# Point mutations in a minibinder against a Hahella anti-anti-sigma factor

The target is an anti-anti-sigma regulatory factor from Hahella, or possibly one domain of it. Its binding site is a largely hydrophobic helical surface bordered by loops and charged residues. The binder is a 90-residue minibinder that approaches this surface with β-strands and loops. All structures here are computed rather than measured, so every effect on binding is a prediction.

Target sequence: MSIDSQHDPEQNRLTLNGELTIYCAAEAKAPLLEHKDIDIDLSQLTELDGAGLQLLILAKRDRGARLVNASEAVNKVFSLTGLADMLE

Starting binder sequence: MKYYSPEEILEKAKKLLEEKGIDASDLELSRKPFTLTTKGKEYLAALFKFKEYGDVFVFVEKELKSETGKYTIYFIDNNNNVKAEELDFN

Here is the predicted structure of the unmutated complex.
Amino acid sequence: MSIDSQHDPEQNRLTLNGELTIYCAAEAKAPLLEHKDIDIDLSQLTELDGAGLQLLILAKRDRGARLVNASEAVNKVFSLTGLADMLE
Amino acid sequence: MKYYSPEEILEKAKKLLEEKGIDASDLELSRKPFTLTTKGKEYLAALFKFKEYGDVFVFVEKELKSETGKYTIYFIDNNNNVKAEELDFN
């Protein structure tokens, strides 16, 4: 299980592909926190657990990230946790 | 099979966080506990927030079909690392 990321500096966007979970949290931390005020495109995420949720919260609060294009899997978690207002 | 109240979970989460050097004195339940399903497994989950720091959250969950009944806490440590650890109620 792994996460892949792709940075597009022209769009100021980081696209995540795969599963954002405890199994990749250490691997995902650097790309998620490397940039300030970046759009994090969540359209390609197929799974999100509590560790992944924490990473996205950290990126938003500490680095000013915006959480855009949430997939169905991501929307489900944010709705159930009552955090849907954090999504753009 | 043991289930703990949000207040019992909060107490244990605070102790663990404080042992890790994280001031959790203002940690509180963010919303009613809920059930979520991930990869075909059902979890009873509770979300806690730090009142002073706004959106910094602590997520605790227990897999409903686990015989051991362990609760896993997800949090951000003082080095900005996401950690997953087990709460011990025994």
């Amino acid at each position: 299980m792994s996460i892949d990321s792709q940075h597009d500096p022209e769009q100021n966007r980081l696209t995540l592909n795969g599963e954002l979970t405890i199994y990749c949290a250490a691997e995902a931390k650097a790309p998620l926190l490397e940039h300030k005020d970046i759009d994090i495109d969540l359209s390609q995420l197929t799974e999100l657990d509590g560790a992944g949720l924490q990473l996205l919260i950290l990126a938003k609060r500490d680095r000013g990230a915006r959480l855009v294009n949430a997939s169905e899997a991501v929307n489900k978690v944010f709705s159930l946790t009552g955090l849907a207002d954090m999504l753009e | 099979m043991k289930y703990y109240s949000p207040e019992e979970i909060l107490e244990k989460a605070k102790k663990l966080l404080e042992e890790k050097g994280i001031d959790a004195s203002d940690l509180e339940l963010s919303r009613k506990p809920f059930t979520l399903t991930t990869k075909g497994k059902e979890y009873l989950a509770a979300l806690f927030k730090f009142k002073e720091y706004g959106d910094v959250f602590v997520f605790v969950e227990k897999e409903l079909k686990s015989e051991t009944g362990k609760y896993t806490i997800y949090f951000i440590d003082n080095n900005n690392n996401v950690k997953a650890e087990e709460l011990d109620f025994n």

Each mutant is made from, and compared with, the incumbent, meaning the best design up to that point. Mutated positions always belong to the binder.

## 1. Leu36→Tyr

Leu36, on the binder's second strand, only grazes target Leu80. With tyrosine here, the design is a better predicted binder and becomes the incumbent. Tyr36 rests against target Asp49 and hydrogen-bonds to the Gly50 backbone, while binder Thr38 gains a hydrogen bond to the target's Leu48 backbone. A longer side chain with a hydroxyl tip probably reaches polar groups that leucine cannot use.

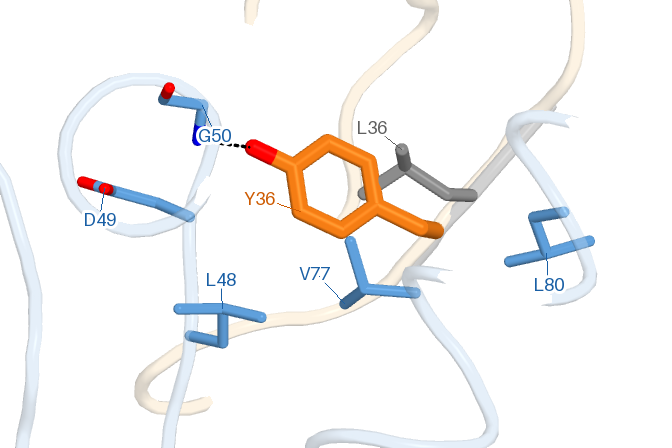
Leu36→Tyr near target Asp49, Gly50 and Leu80, with the old side chain in gray, the new one in orange and target residues in blue. Only one of the repeated predictions is pictured each time, with dashes for its possible hydrogen bonds; only those that persist from model to model count as bonds in the text.

## 2. Thr38→Asn

Thr38, on the same strand, hydrogen-bonds to target Glu47 and the Leu48 backbone. The mutant underperforms in silico and is discarded. Asn38 makes neither bond, only brushing Glu47 and Asp49, and binder Tyr36 loses its packing against Asp49. Polarity alone seems insufficient, perhaps because the amide is placed differently from threonine's hydroxyl.

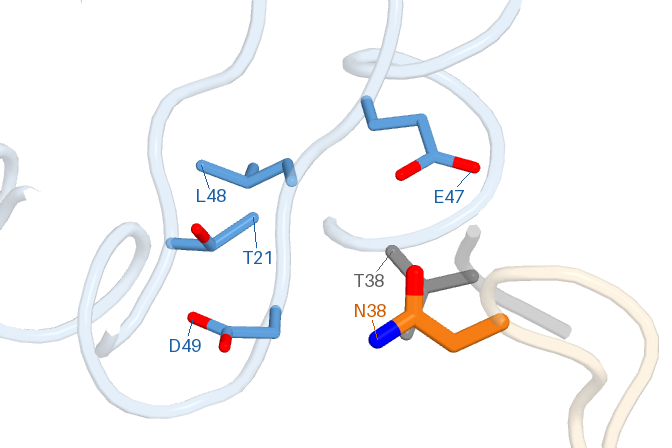
Thr38→Asn beside target Glu47, Leu48 and Asp49.

## 3. Thr35→Asp

Thr35, also on the second strand, has marginal contact with target Leu80. Predicted binding is essentially unchanged, and the incumbent stays. Asp35 is just as peripheral, which likely explains why the added charge matters little.

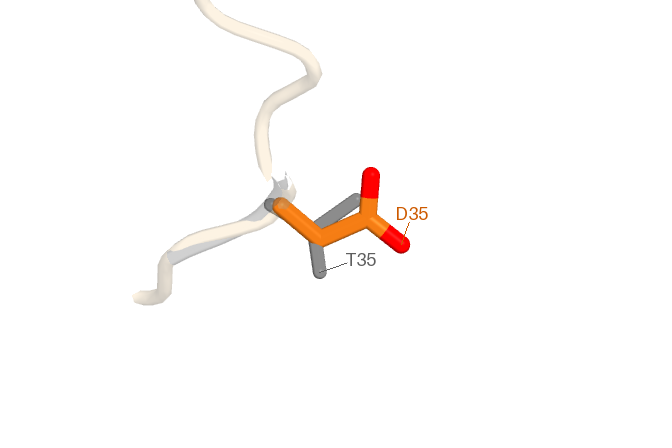
Thr35→Asp, with no target residue close enough to be drawn.

## 4. Asp55→Glu

Asp55 sits in a binder loop against target Arg61. The mutant performs comparably in silico and is not adopted. Glu55 only skims Ile57 and Arg61, while binder Phe57 and Ile76 add packing around target Gln54. These small losses and gains may cancel.

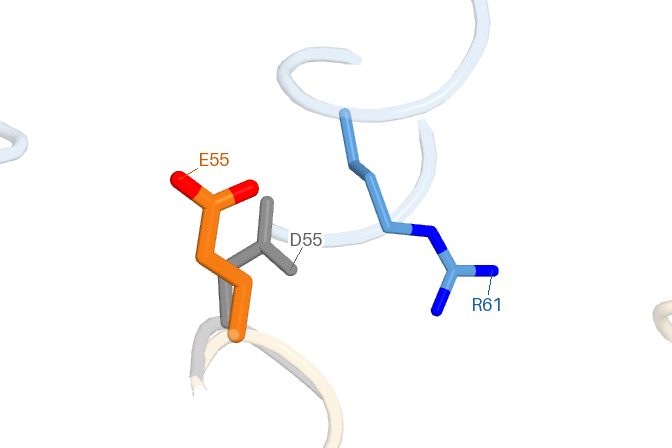
Asp55→Glu near target Arg61.

## 5. Val82→Tyr

Val82, on the sixth strand, nestles among target Ala51, Gln54 and Leu55. Tyrosine yields a far poorer predicted binder, and valine is retained. The mutant cannot be placed reliably on the target, so its contacts are unknown. A plausible cause is that the ring overfills a space suited to a small hydrophobic side chain.

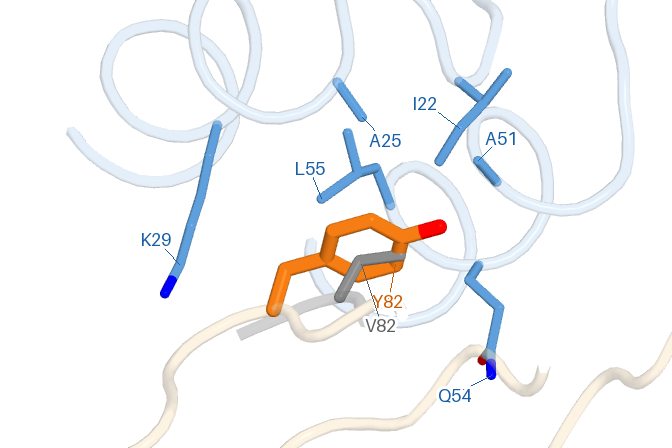
Val82→Tyr with target Ala25, Ala51, Gln54 and Leu55.

## 6. Phe59→Trp

Phe59, on the fourth strand, lies against target Gly50 and Leu53. This mutant outperforms the incumbent in silico and replaces it. Trp59 keeps those contacts and extends to Thr81, and binder Phe57 and Ile76 gain packing around target Gln54. Glycine has no side chain and leaves room on the helix surface, which the larger ring probably fills more completely. The gain comes despite some losses, including the bond from binder Thr38 to target Leu48.

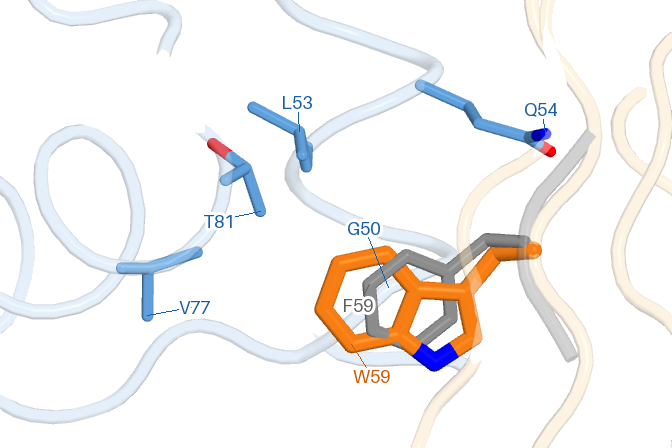
Phe59→Trp with target Gly50, Leu53, Val77 and Thr81.

## 7. Val56→Ile

Val56 is a loop residue that contacts target Arg61. Isoleucine makes no clear difference to predicted binding, so valine stays. Ile56 has no consistent target contact, and binder Phe57 shifts its packing from target Leu53 and Gln54 to Leu83. The contact between valine and Arg61 appears to contribute little.

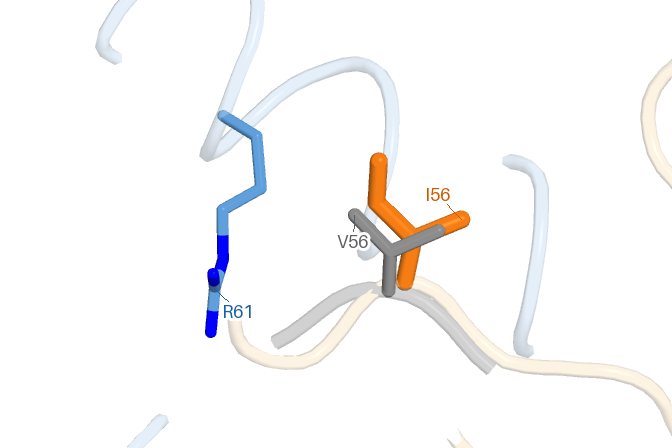
Val56→Ile near target Arg61.

## 8. Ile76→Leu

Ile76, on the fifth strand, touches target Gln54 and Leu58. The result is a better predicted binder, which takes over as the incumbent. Leu76 keeps only the Leu58 contact, while binder Asn80 gains a hydrogen bond to target Arg61. Moving the side-chain branch away from the backbone may let the neighboring residues settle more favorably, although the contacts do not establish this.

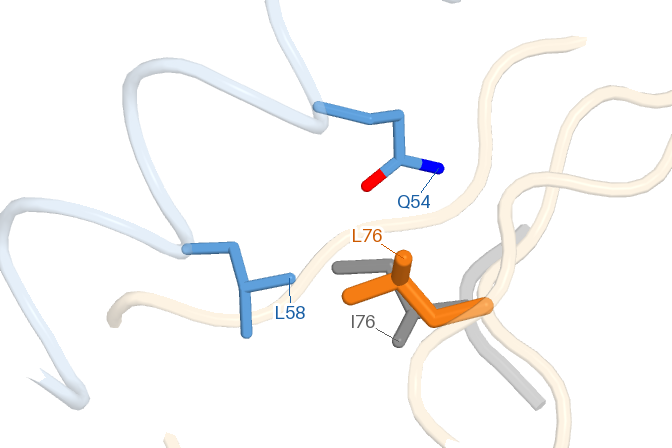
Ile76→Leu beside target Gln54 and Leu58.

## 9. Arg31→Val

Arg31, in a loop, lies along target Leu80 and Thr81 and hydrogen-bonds to their backbone. In silico, the mutant is about level with the incumbent and is set aside. Val31 retains only the packing against Thr81, while binder Trp59 picks up target Val77. The lost hydrogen bonds may be worth little if water can readily replace them, or the new packing may compensate.

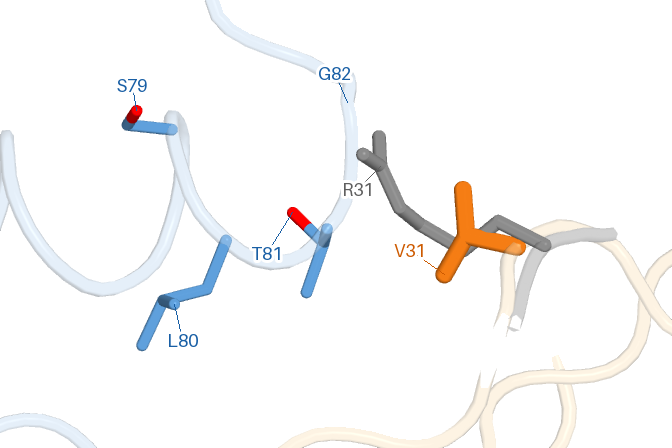
Arg31→Val beside target Ser79, Leu80, Thr81 and Gly82.

## 10. Asn79→Ser

Loop residue Asn79 hydrogen-bonds to target Lys29 through its own backbone. Predicted binding holds steady, and the mutation is not carried forward. Ser79 makes the same bond, which probably depends little on the side chain. Binder Asn80 loses its bond to target Arg61 at no evident cost, casting doubt on that bond as the source of the Ile76→Leu gain.

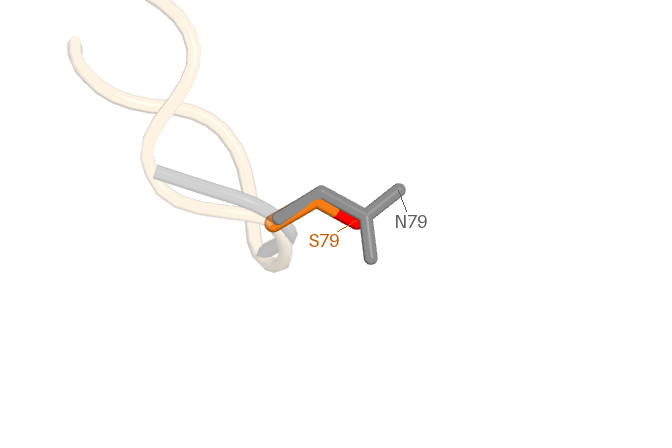
Asn79→Ser, with no target residue within drawing range.

## 11. Lys39→Arg

Lys39, in the loop after the second strand, forms a salt bridge with target Glu19 and contacts Met1, Tyr23 and Glu47. Its backbone also hydrogen-bonds to Glu47. The arginine mutant outperforms in silico and is the new incumbent.

Arg39 keeps the backbone bond, moves its salt bridge to Asp49 and lies against Thr21, Ile22 and Tyr23. Binder Tyr36 and Thr38 recover their hydrogen bonds to the target's Gly50 and Leu48 backbone. The flat guanidinium group can both pair with a carboxylate and pack against nearby residues, which likely steadies this whole segment.

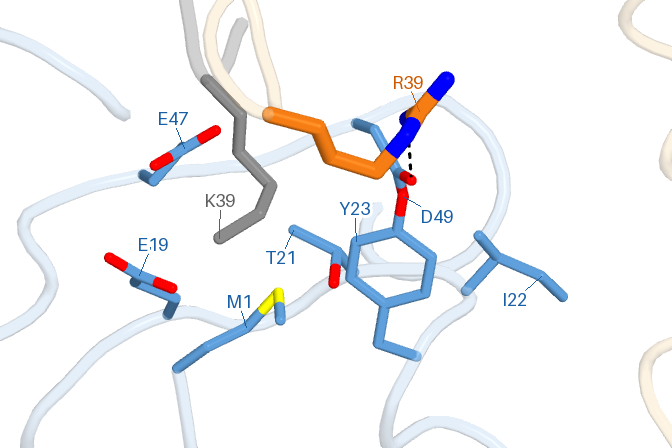
Lys39→Arg among target Glu19, Thr21, Ile22, Tyr23, Glu47 and Asp49.

## 12. Phe75→Trp

Phe75, on the fifth strand, makes only glancing contact with target Gln54. The mutant is neither a better nor a poorer predicted binder, and phenylalanine remains. Trp75 is equally remote, so its extra bulk probably adds no useful surface. Binder Glu61 comes near the like-charged target Asp49, and binder Tyr36 loses its bond to Gly50, without a clear penalty.

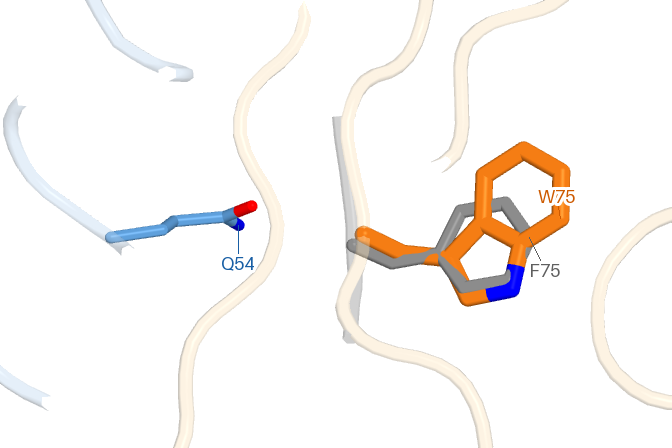
Phe75→Trp near target Gln54.

## 13. Thr38→His

Thr38 now rests against target Asp49 as well as bonding to Glu47 and the Leu48 backbone. Histidine makes the design a poorer predicted binder and is rejected. His38 keeps the Glu47 and Asp49 interactions but loses the Leu48 bond, and binder Tyr36 loses its hold on target Asp49 and Gly50. As with asparagine, a larger replacement seems to disturb the strand's fit.

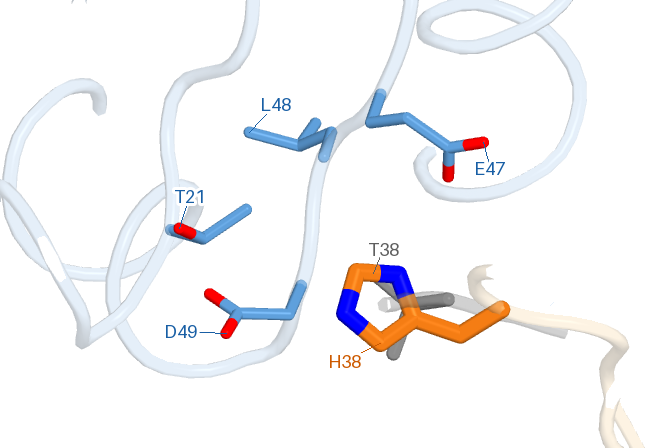
Thr38→His beside target Glu47, Leu48 and Asp49.

## 14. Phe34→Leu

Phe34, on the second strand, covers target Leu80 and Thr81. The leucine mutant underperforms in silico, leaving the incumbent in place. Leu34 touches the same residues, so the contacts alone do not explain the decline. The aromatic ring may simply bury more of this patch.

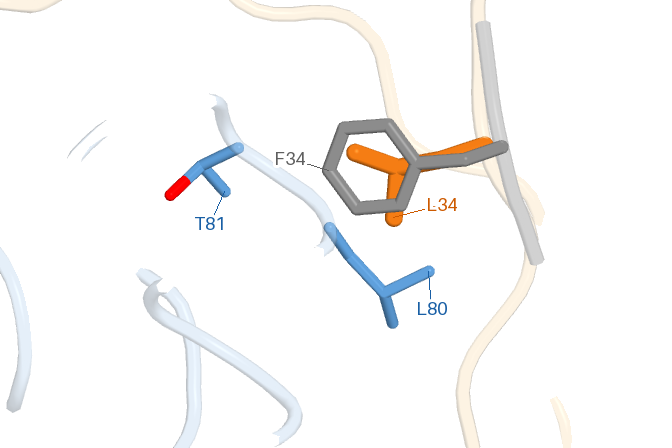
Phe34→Leu against target Leu80 and Thr81.

## 15. Tyr36→Arg

Tyr36 lies against target Asp49 and hydrogen-bonds to the Gly50 backbone. Arginine underperforms by a wide margin in silico and is dropped. Arg36 hovers near Glu47 and Asp49 without forming a salt bridge, and binder Thr38 loses its interactions with target Leu48 and Asp49. Since leucine also ranks below tyrosine, the position appears to need a rigid ring with a polar tip, and complementary charge does not substitute for it.

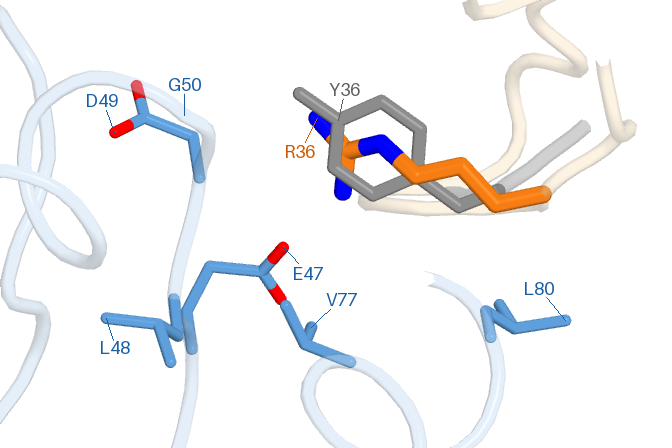
Tyr36→Arg near target Glu47, Leu48, Asp49, Gly50 and Leu80.

## 16. Phe34→Ala

This mutation removes the ring that Phe34 lays over target Leu80 and Thr81. The mutant is a poorer predicted binder and is not kept. Ala34 scarcely reaches Leu80, and binder Tyr36 gains packing against target Val77 and Leu80 while losing its Gly50 bond. Together with the leucine result, this suggests that the patch needs a broad hydrophobic cover.

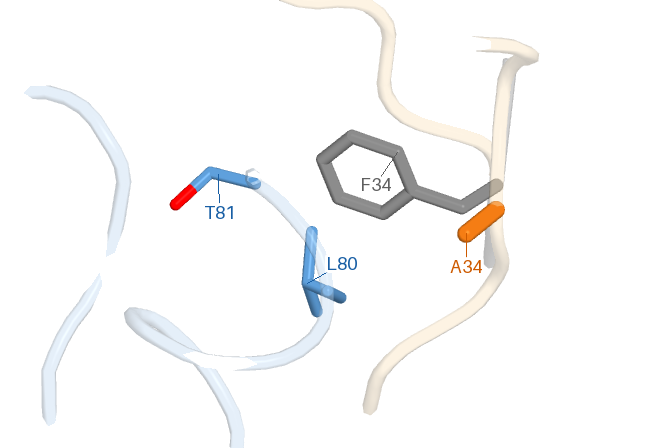
Phe34→Ala beside target Leu80 and Thr81.

## 17. Thr38→Trp

Tryptophan replaces the threonine that engages target Glu47, Leu48 and Asp49. The design becomes a far poorer predicted binder, so threonine stays. Trp38 still bonds to Glu47 and reaches Thr21 and Tyr23, but it gives up Leu48 and Asp49, and binder Tyr36 loses target Asp49 and Gly50. Every replacement tried at this position is larger than threonine and loosens Tyr36, and the bulkiest fares worst, which points to limited space.

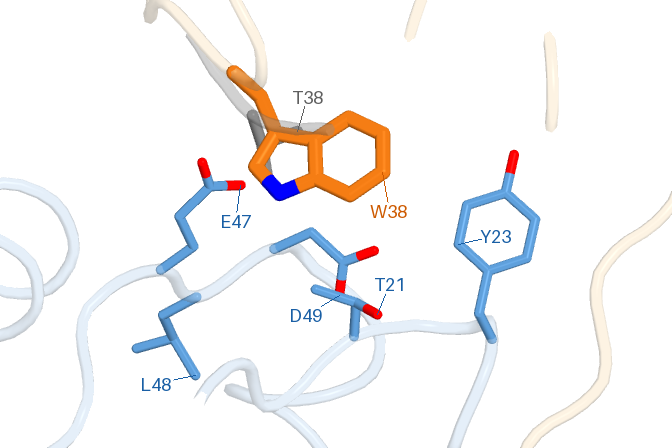
Thr38→Trp with target Thr21, Tyr23, Glu47, Leu48 and Asp49.

## The resulting design

The best design overall carries Leu36→Tyr + Phe59→Trp + Ile76→Leu + Lys39→Arg. It is a far better predicted binder than the starting design, and its interface is modeled with confidence.

Final binder sequence: MKYYSPEEILEKAKKLLEEKGIDASDLELSRKPFTYTTRGKEYLAALFKFKEYGDVFVWVEKELKSETGKYTIYFLDNNNNVKAEELDFN

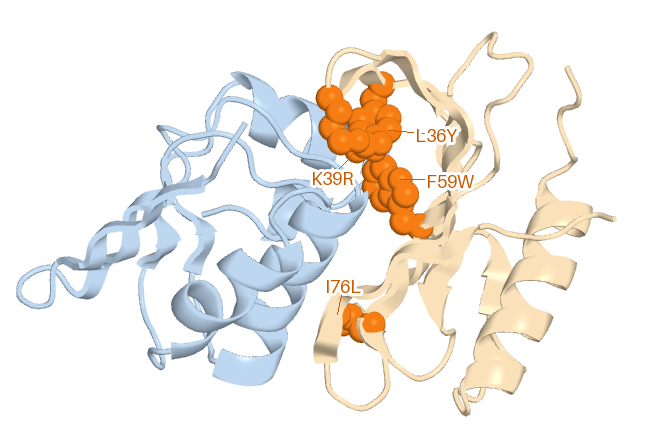
The final complex, with the target in pale blue, the binder in pale orange and the side chains that differ from the start as orange spheres.

## What the target wants from a binder

Along the target segment from Glu47 to Gly50, the predictions favor precisely placed polar groups. On the binder, this means tyrosine at 36 to reach the Gly50 backbone, a compact threonine at 38 to bond with Glu47 and Leu48, and arginine at 39 to pair with Asp49.

On the helical surface, they favor hydrophobic side chains matched to the available room. Binder Trp59 covers target Gly50, Leu53 and Thr81, Phe34 covers Leu80 and Thr81, Leu76 meets Leu58, and the small Val82 fits against Ala25, Ala51 and Leu55. Binder Phe57, Tyr74, Asn80 and Asn81 add hydrogen bonds to target Gln54 or Lys29, but their importance is untested.

The predictions disfavor extra bulk at binder positions 38 and 82, smaller side chains at 34, and arginine at 36. The substitutions tried at 31, 35, 55, 56, 75 and 79 have little computed effect.